Nanobody mutations against a YkgJ family cysteine cluster protein

Target, a YkgJ family cysteine cluster protein from Nitrospirota: MTLLNLLNYELSWHDREKWDKAIHLLKIFLSAHHEEIAHVRDLARIIRFRIDEIDAFIQQNTSIVCPHCERVCCINRHGYYDYEDLIYIHTLGLKPPIYKEDLSDADPCQFLSEFGCTIQRAVRPFRCNWYFCNALLEHIEQGPAKPYRTFIRQLDEILELRKEMLDEFFRILKTNFLHSLSS

Starting nanobody (VHH), numbered sequentially along the chain: QVQLVESGGGLVQAGGSLRLSCAASGLFFQLYAMGWFRQAPGKEREFVAAILPSGKTYYADSVKGRFTISRDNSKNTQYLQMNSLKPEDTAVYYCAAGVGDDLDDPDYYDYWGQGTQVTVSS

All structures and binding changes here are computed from modelled interfaces rather than measured.

1. L31F/D110S is predicted to weaken binding relative to the starting nanobody, which remains the parent. In the parent, CDR1 residue Leu31 lies against the target's Phe132 and Ile152 and makes a backbone hydrogen bond to its Tyr148, while Asp110 in CDR3 forms a salt bridge with target Arg149. The mutant cannot be placed reliably on the target, so its contacts are unknown. A phenyl ring may be too bulky at 31, and serine lacks the charge for a salt bridge, but the two effects cannot be separated.

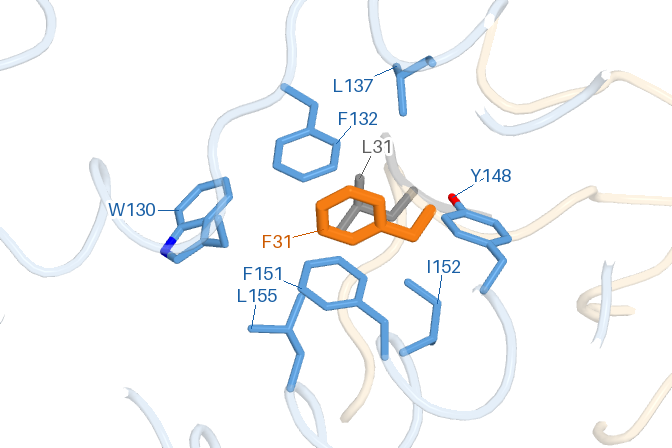
L31F near target residues Trp130, Phe132, Tyr148 and Ile152, with the old side chain in gray, the new one in orange and the target's residues in blue. Dashes in these pictures mark polar contacts in a single prediction; the discussion ignores those that don't recur across predictions.

2. With L52R/P53M, computed binding goes up, and this mutant becomes the parent. Both positions are in CDR2. Arg52 rests against target Glu141 as leucine did, and despite their opposite charges no salt bridge is seen. Pro53 reached only the target's Leu137, whereas the longer Met53 also meets Glu141 and Tyr148 and makes a backbone hydrogen bond to Glu141. Replacing proline frees a backbone NH, which may permit that bond.

Elsewhere, the nanobody's Gln30 gains a hydrogen bond to the backbone of target Phe132 and its Leu31 reaches target Trp130, while its Val99 and Tyr108 lose backbone hydrogen bonds to target Arg149. The contacts change more at 53 than at 52, but neither mutation is tested alone.

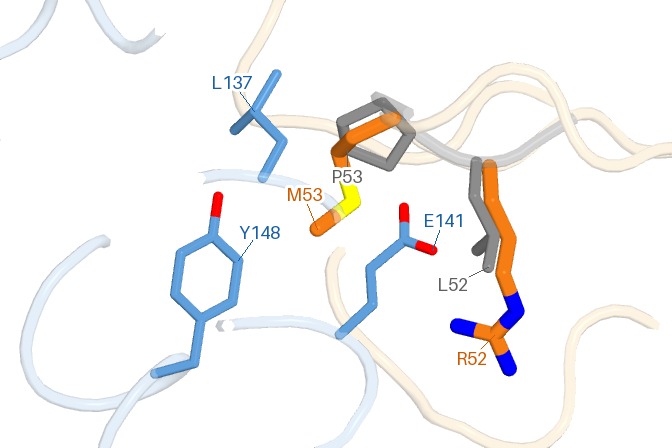
L52R/P53M with target residues Leu137, Glu141 and Tyr148.

3. S54E is far inferior to the parent by the score and is dropped. Ser54 in CDR2 hydrogen bonds to target Glu141 through both its backbone and its side chain. No dependable complex is obtained for the mutant. Glutamate probably fails because it replaces a small hydrogen bond donor with a longer, negative side chain close to the target's acidic Glu138 and Glu141.

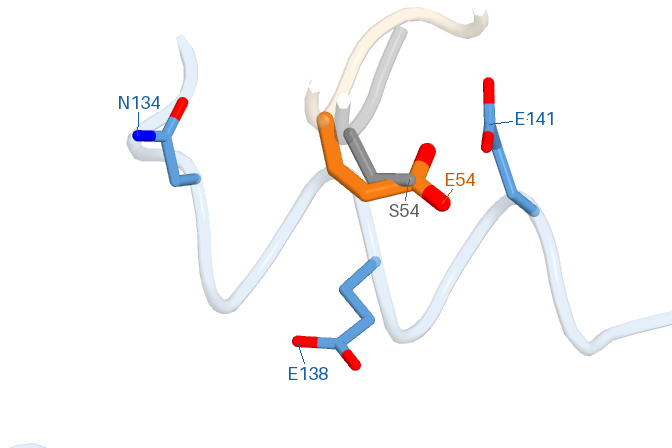
S54E beside the target's Asn134, Glu138 and Glu141.

4. G26R/L31D is predicted to weaken binding sharply, so the parent is kept. In CDR1, Gly26 only grazes target Leu159, while Leu31 sits among the target's Trp130, Phe132 and Ile152. The mutant's position on the target is too uncertain to give contacts. Burying a carboxylate among those nonpolar side chains should be costly, which makes Asp31 the likelier cause, although Arg26 may contribute.

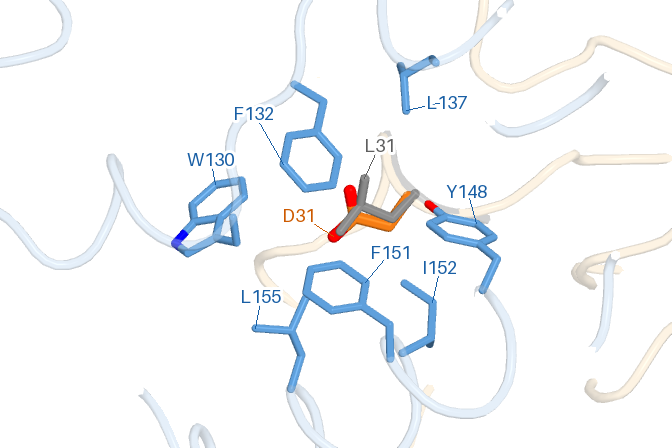
L31D among target residues Trp130, Phe132, Tyr148 and Ile152.

5. K56R leaves computed binding about the same and is not carried forward. Lys56 in CDR2 has no lasting contact with the target, and arginine just brushes the target's Glu138. The position appears to lie at the rim of the interface, where exchanging one positive side chain for another matters little.

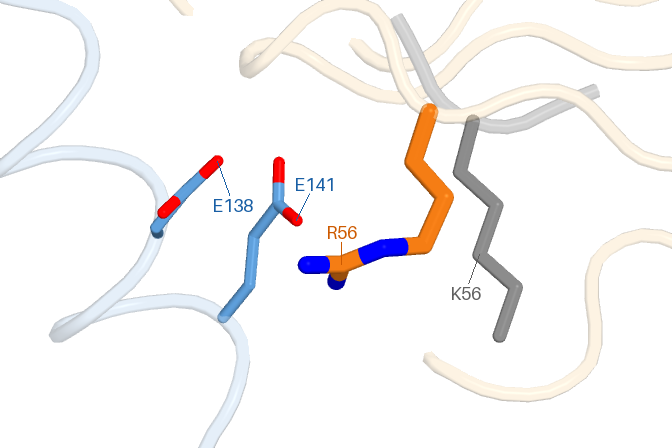
K56R near Glu138 and Glu141 of the target.

6. G100L is superior by the score and gives the next parent. Gly100 in CDR3 has only a marginal contact with target Arg149. Leucine lies against the target's Glu141, Ala145 and Tyr148. It seems to fill space that glycine left empty, covering a methyl group, an aromatic ring and probably the nonpolar stem of the glutamate.

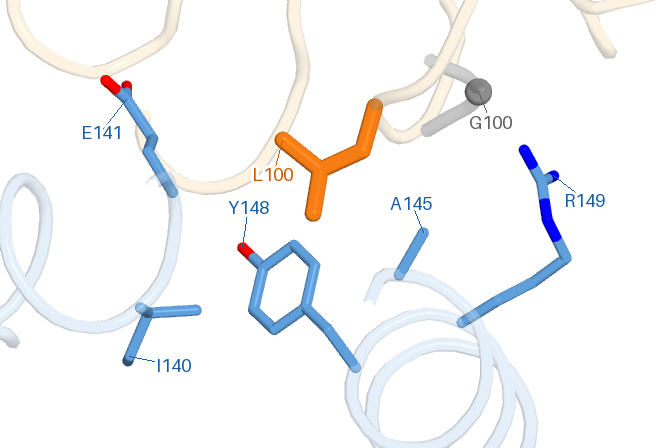
G100L with target residues Ile140, Glu141, Ala145, Tyr148 and Arg149.

7. Computed binding goes down steeply for L31S/D101R, and neither mutation is retained. Ser31 keeps the backbone hydrogen bond to target Tyr148 and the contact with Ile152, but no longer reaches the target's Trp130 or Phe132. In CDR3, the parent's Asp101 forms a salt bridge with target Arg149. Arg101 gives this up, instead touching the target's Ala145 and hydrogen bonding to the backbone of its Gly143.

The rest of CDR1 also changes its contacts. Phe28 leaves target Phe126 and gains a backbone hydrogen bond to target Asp156, which the nanobody's Tyr32 now leans against. Gln30 loses its contact with target Tyr131 and its hydrogen bond to the Phe132 backbone. Either the reduced nonpolar burial or the charge reversal could account for the drop.

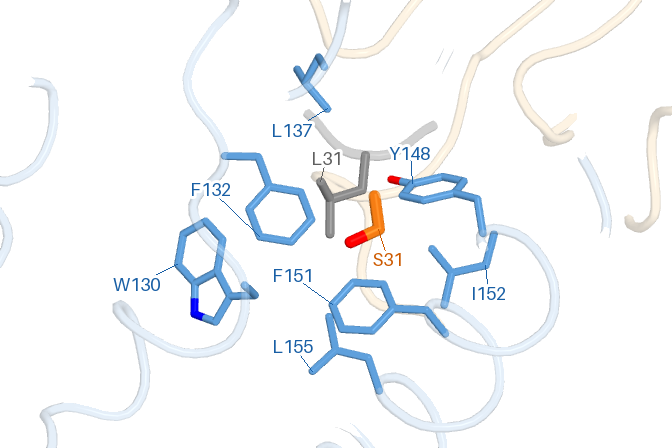
L31S with the target's Trp130, Phe132, Tyr148 and Ile152.

8. Y32L is level with the parent by the score, and tyrosine stays. Tyr32 in CDR1 rests on target Ile152 and hydrogen bonds to target Asp156. Leucine loses that bond and only skims Ile152. Since the prediction hardly moves, these contacts seem to contribute little, perhaps because water can satisfy an exposed aspartate about as well as a tyrosine hydroxyl can.

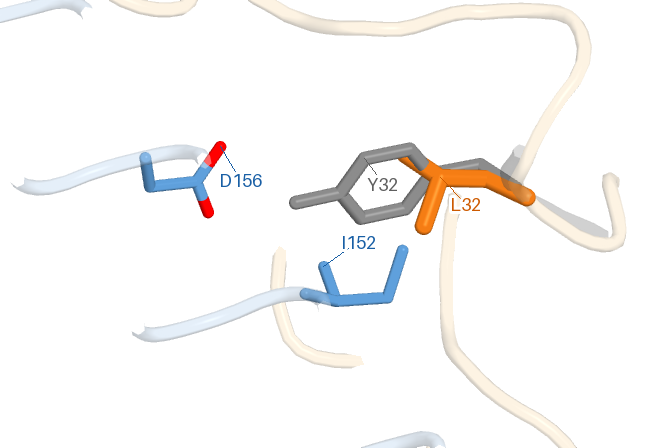
Y32L next to target residues Ile152 and Asp156.

9. F28S is predicted to weaken binding and is set aside. Phe28 in CDR1 covers a hydrophobic patch formed by the target's Phe126, Trp130, Leu155 and Leu159. Serine abandons the patch and hydrogen bonds to target Asp156 through its backbone and side chain. The nanobody also loses the bond from Gln30 to the backbone of target Phe132, and the contact between Val99 and target Ile152. The new polar bonds apparently do not repay the lost nonpolar burial.

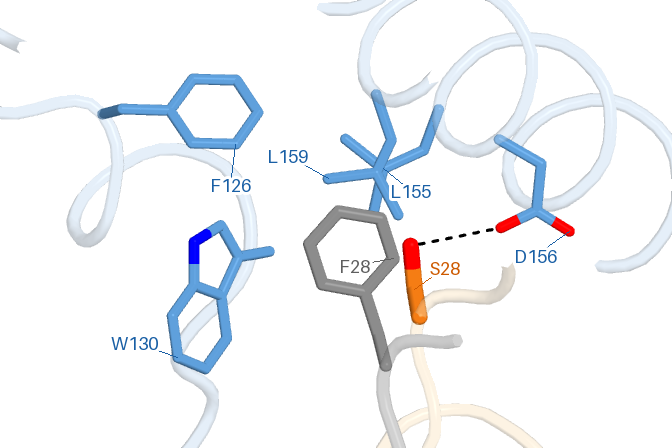
F28S with target residues Phe126, Trp130, Leu155, Asp156 and Leu159.

10. V99L is predicted to strengthen binding and joins the parent. In the parent's model, Val99 in CDR3 contacts the target's Tyr148, Arg149 and Ile152 and again has a backbone hydrogen bond to Arg149. Leucine meets the same residues without that bond, so the contacts alone do not explain the gain. Its extra carbon and longer reach may give a snugger fit against the target helix.

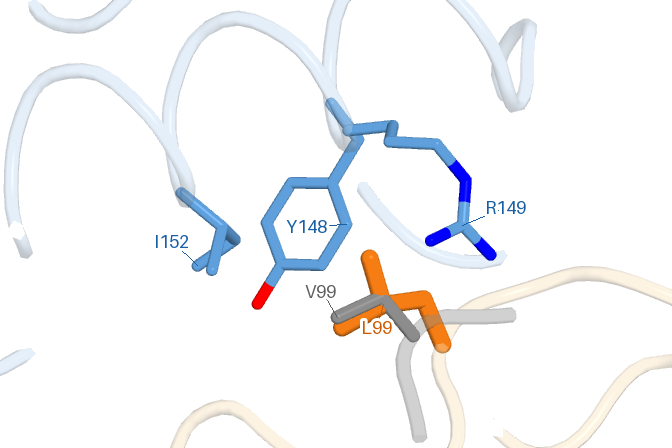
V99L against the target's Tyr148, Arg149 and Ile152.

11. D101E is superior to the parent by the score and is carried forward. Glu101 preserves the salt bridge that aspartate made with target Arg149 and adds a contact with target Ala145. The additional methylene probably lets this CDR3 side chain lie along the target surface while still bringing its negative charge to the arginine.

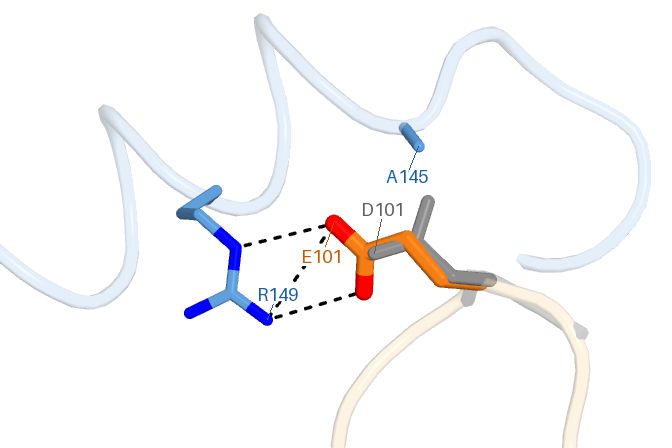
D101E with target residues Ala145 and Arg149.

12. For F28I/M53R, computed binding goes down by a wide margin, and the parent is unchanged. The mutations affect separate parts of the interface: Phe28 covers the target's Phe126, Trp130, Leu155 and Leu159, and Met53 lies against its Leu137, Glu141 and Tyr148. The mutant yields no trustworthy binding arrangement. Isoleucine may fit the first patch poorly, or arginine may bring a charge into the largely nonpolar surroundings of Met53. This mutant cannot distinguish the two.

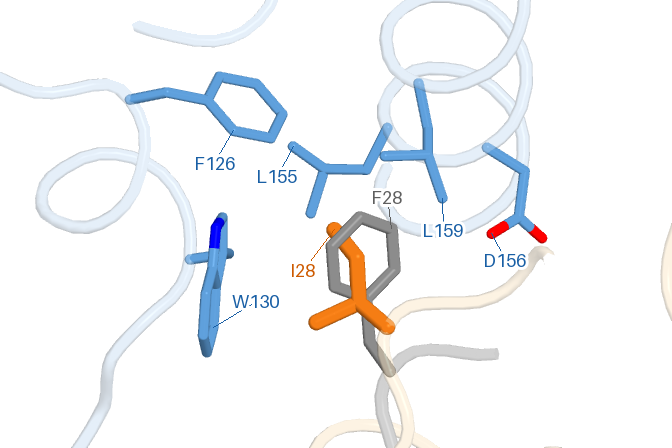
F28I near the target's Phe126, Trp130, Leu155 and Leu159.

13. L100V is inferior by the score, so leucine is retained. In the current parent, Leu100 reaches target Ile140 as well as Glu141, Ala145 and Tyr148. The shorter valine keeps the others but falls short of Ile140. The nanobody's Glu101 gains a packing contact with target Arg149, and its Tyr108 regains a backbone hydrogen bond to the same residue, yet these do not compensate. Reach seems to matter at position 100, along with nonpolar character.

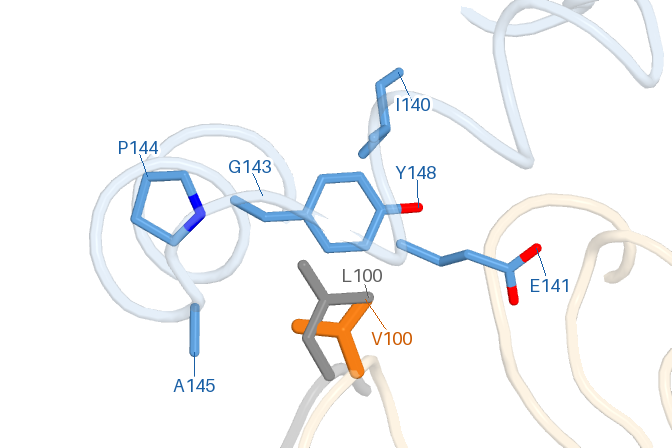
L100V with target residues Ile140, Glu141, Ala145 and Tyr148.

14. F28L makes no clear difference to predicted binding, and Phe28 stays in the parent. Leucine still covers the target's Trp130, Leu155 and Leu159, though it misses Phe126, and the nanobody's Leu31 loses touch with target Trp130. Taken with the result for serine, this suggests that position 28 needs a sizeable hydrophobic side chain but not necessarily an aromatic one.

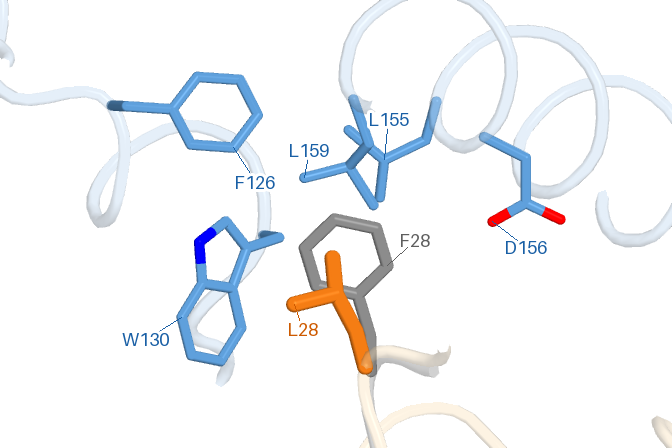
F28L with Phe126, Trp130, Leu155 and Leu159 of the target.

15. L100Q is predicted to weaken binding greatly and is discarded. Glutamine still lies against the target's Glu141 and Tyr148 and adds hydrogen bonds to the backbone of Ile140 and Glu141, but it loses leucine's nonpolar contacts with Ile140 and Ala145. Burying an amide means stripping it of water, and the new bonds may not cover that cost. Valine, which is short but nonpolar, does less harm here.

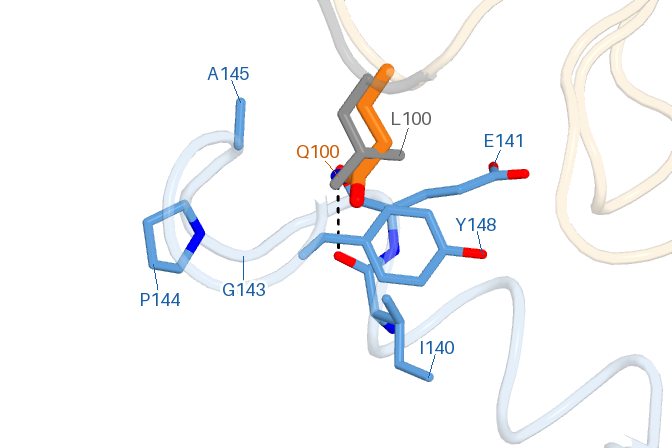
L100Q beside target residues Ile140, Glu141, Ala145 and Tyr148.

16. L31F/L99N is far inferior by the score, and the parent keeps both leucines. Leu31 and Leu99 each engage the target's Tyr148 and Ile152, from CDR1 and CDR3 respectively. The mutant's model is too unreliable for its contacts to be read. Phenylalanine may crowd the site at 31, and asparagine puts a polar group where a hydrocarbon met the target helix. Both mutants containing L31F fare poorly, but each carries a second mutation that could be responsible.

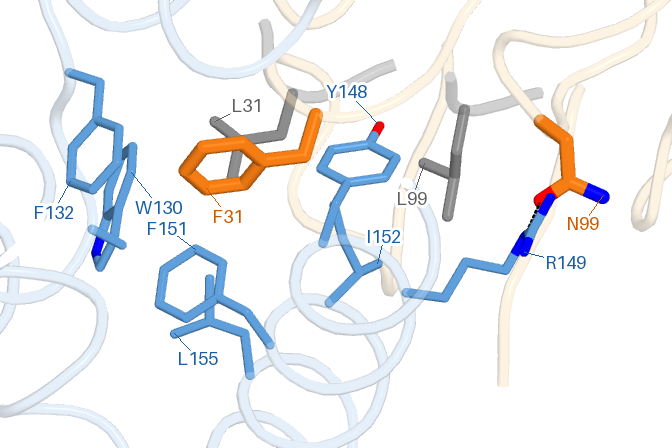
L31F/L99N with the target's Trp130, Phe132, Tyr148, Arg149 and Ile152.

17. L31V sends computed binding far down and is not adopted. Valine keeps the backbone hydrogen bond to target Tyr148 and the contact with Ile152, but loses the target's Trp130 and Phe132, just as serine did. The nanobody's Ser54 also loses a contact with target Glu138. As the only mutation at 31 tested alone, this is the clearest evidence that being hydrophobic is not enough there. The side chain apparently needs leucine's length and shape to reach the aromatic residues.

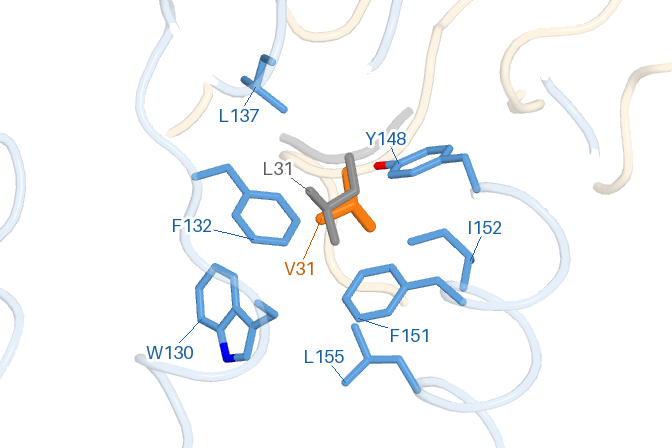
L31V among the target's Trp130, Phe132, Tyr148 and Ile152.

18. Q30I/Y32H is predicted to strengthen binding and replaces the parent. In CDR1, Ile30 lies against the target's Trp130 and Tyr131, as Gln30 did. Tyr32 rests on target Ile152 in the parent, and His32 makes only a glancing contact with it. No new partner appears to explain the gain. Isoleucine may suit the aromatic surface better than glutamine, and the neutral result for Y32L suggests that position 32 is tolerant, but neither mutation can be credited alone.

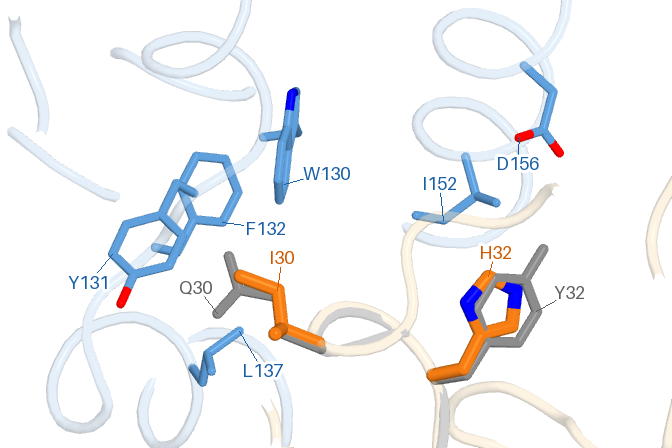
Q30I/Y32H with target residues Trp130, Tyr131, Ile152 and Asp156.

The best design overall is mutant 18, which carries Q30I/Y32H/L52R/P53M/V99L/L100 in place of glycine (G100L), together with D101E. It is far superior to the starting nanobody by the score, and its interface is predicted with confidence.

Final nanobody: QVQLVESGGGLVQAGGSLRLSCAASGLFFILHAMGWFRQAPGKEREFVAAIRMSGKTYYADSVKGRFTISRDNSKNTQYLQMNSLKPEDTAVYYCAAGLLEDLDDPDYYDYWGQGTQVTVSS

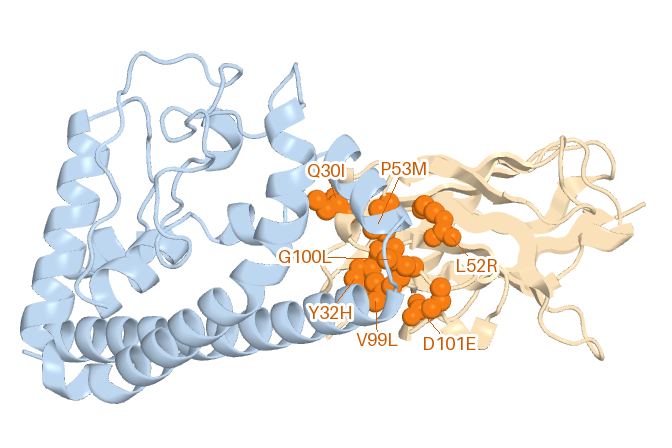
The final complex, with the target in pale blue, the nanobody in pale orange and the side chains that differ from the start as orange spheres.

Against this target, the predictions favor well-fitted hydrophobic side chains in CDR1 and CDR3. Nanobody position 31 is particularly demanding, with leucine spanning the target's Trp130, Phe132 and Ile152 while its backbone bonds to Tyr148. Position 28 takes phenylalanine or leucine over the patch around target Trp130, Leu155 and Leu159. Leucine is preferred to valine at both 99, against target Tyr148, Arg149 and Ile152, and 100, against target Ile140, Ala145 and Tyr148. Ile30 by the target's Trp130 and Tyr131 and Met53 by its Leu137 and Tyr148 fit this pattern, although each arrived with a second mutation.

The favored polar contacts center on the target's Glu141 and Arg149. Glu141 takes hydrogen bonds from the nanobody's small Ser54 and the backbone of Met53, with Arg52 alongside. Arg149 pairs with acidic nanobody residues at 101 and 110, with glutamate preferred to aspartate at 101. Nanobody positions 32 and 56 appear more forgiving. The predictions argue against shortening Leu31 or Leu100, placing a negative charge at 54, and exchanging nonpolar contact at 28 or 100 for extra hydrogen bonds.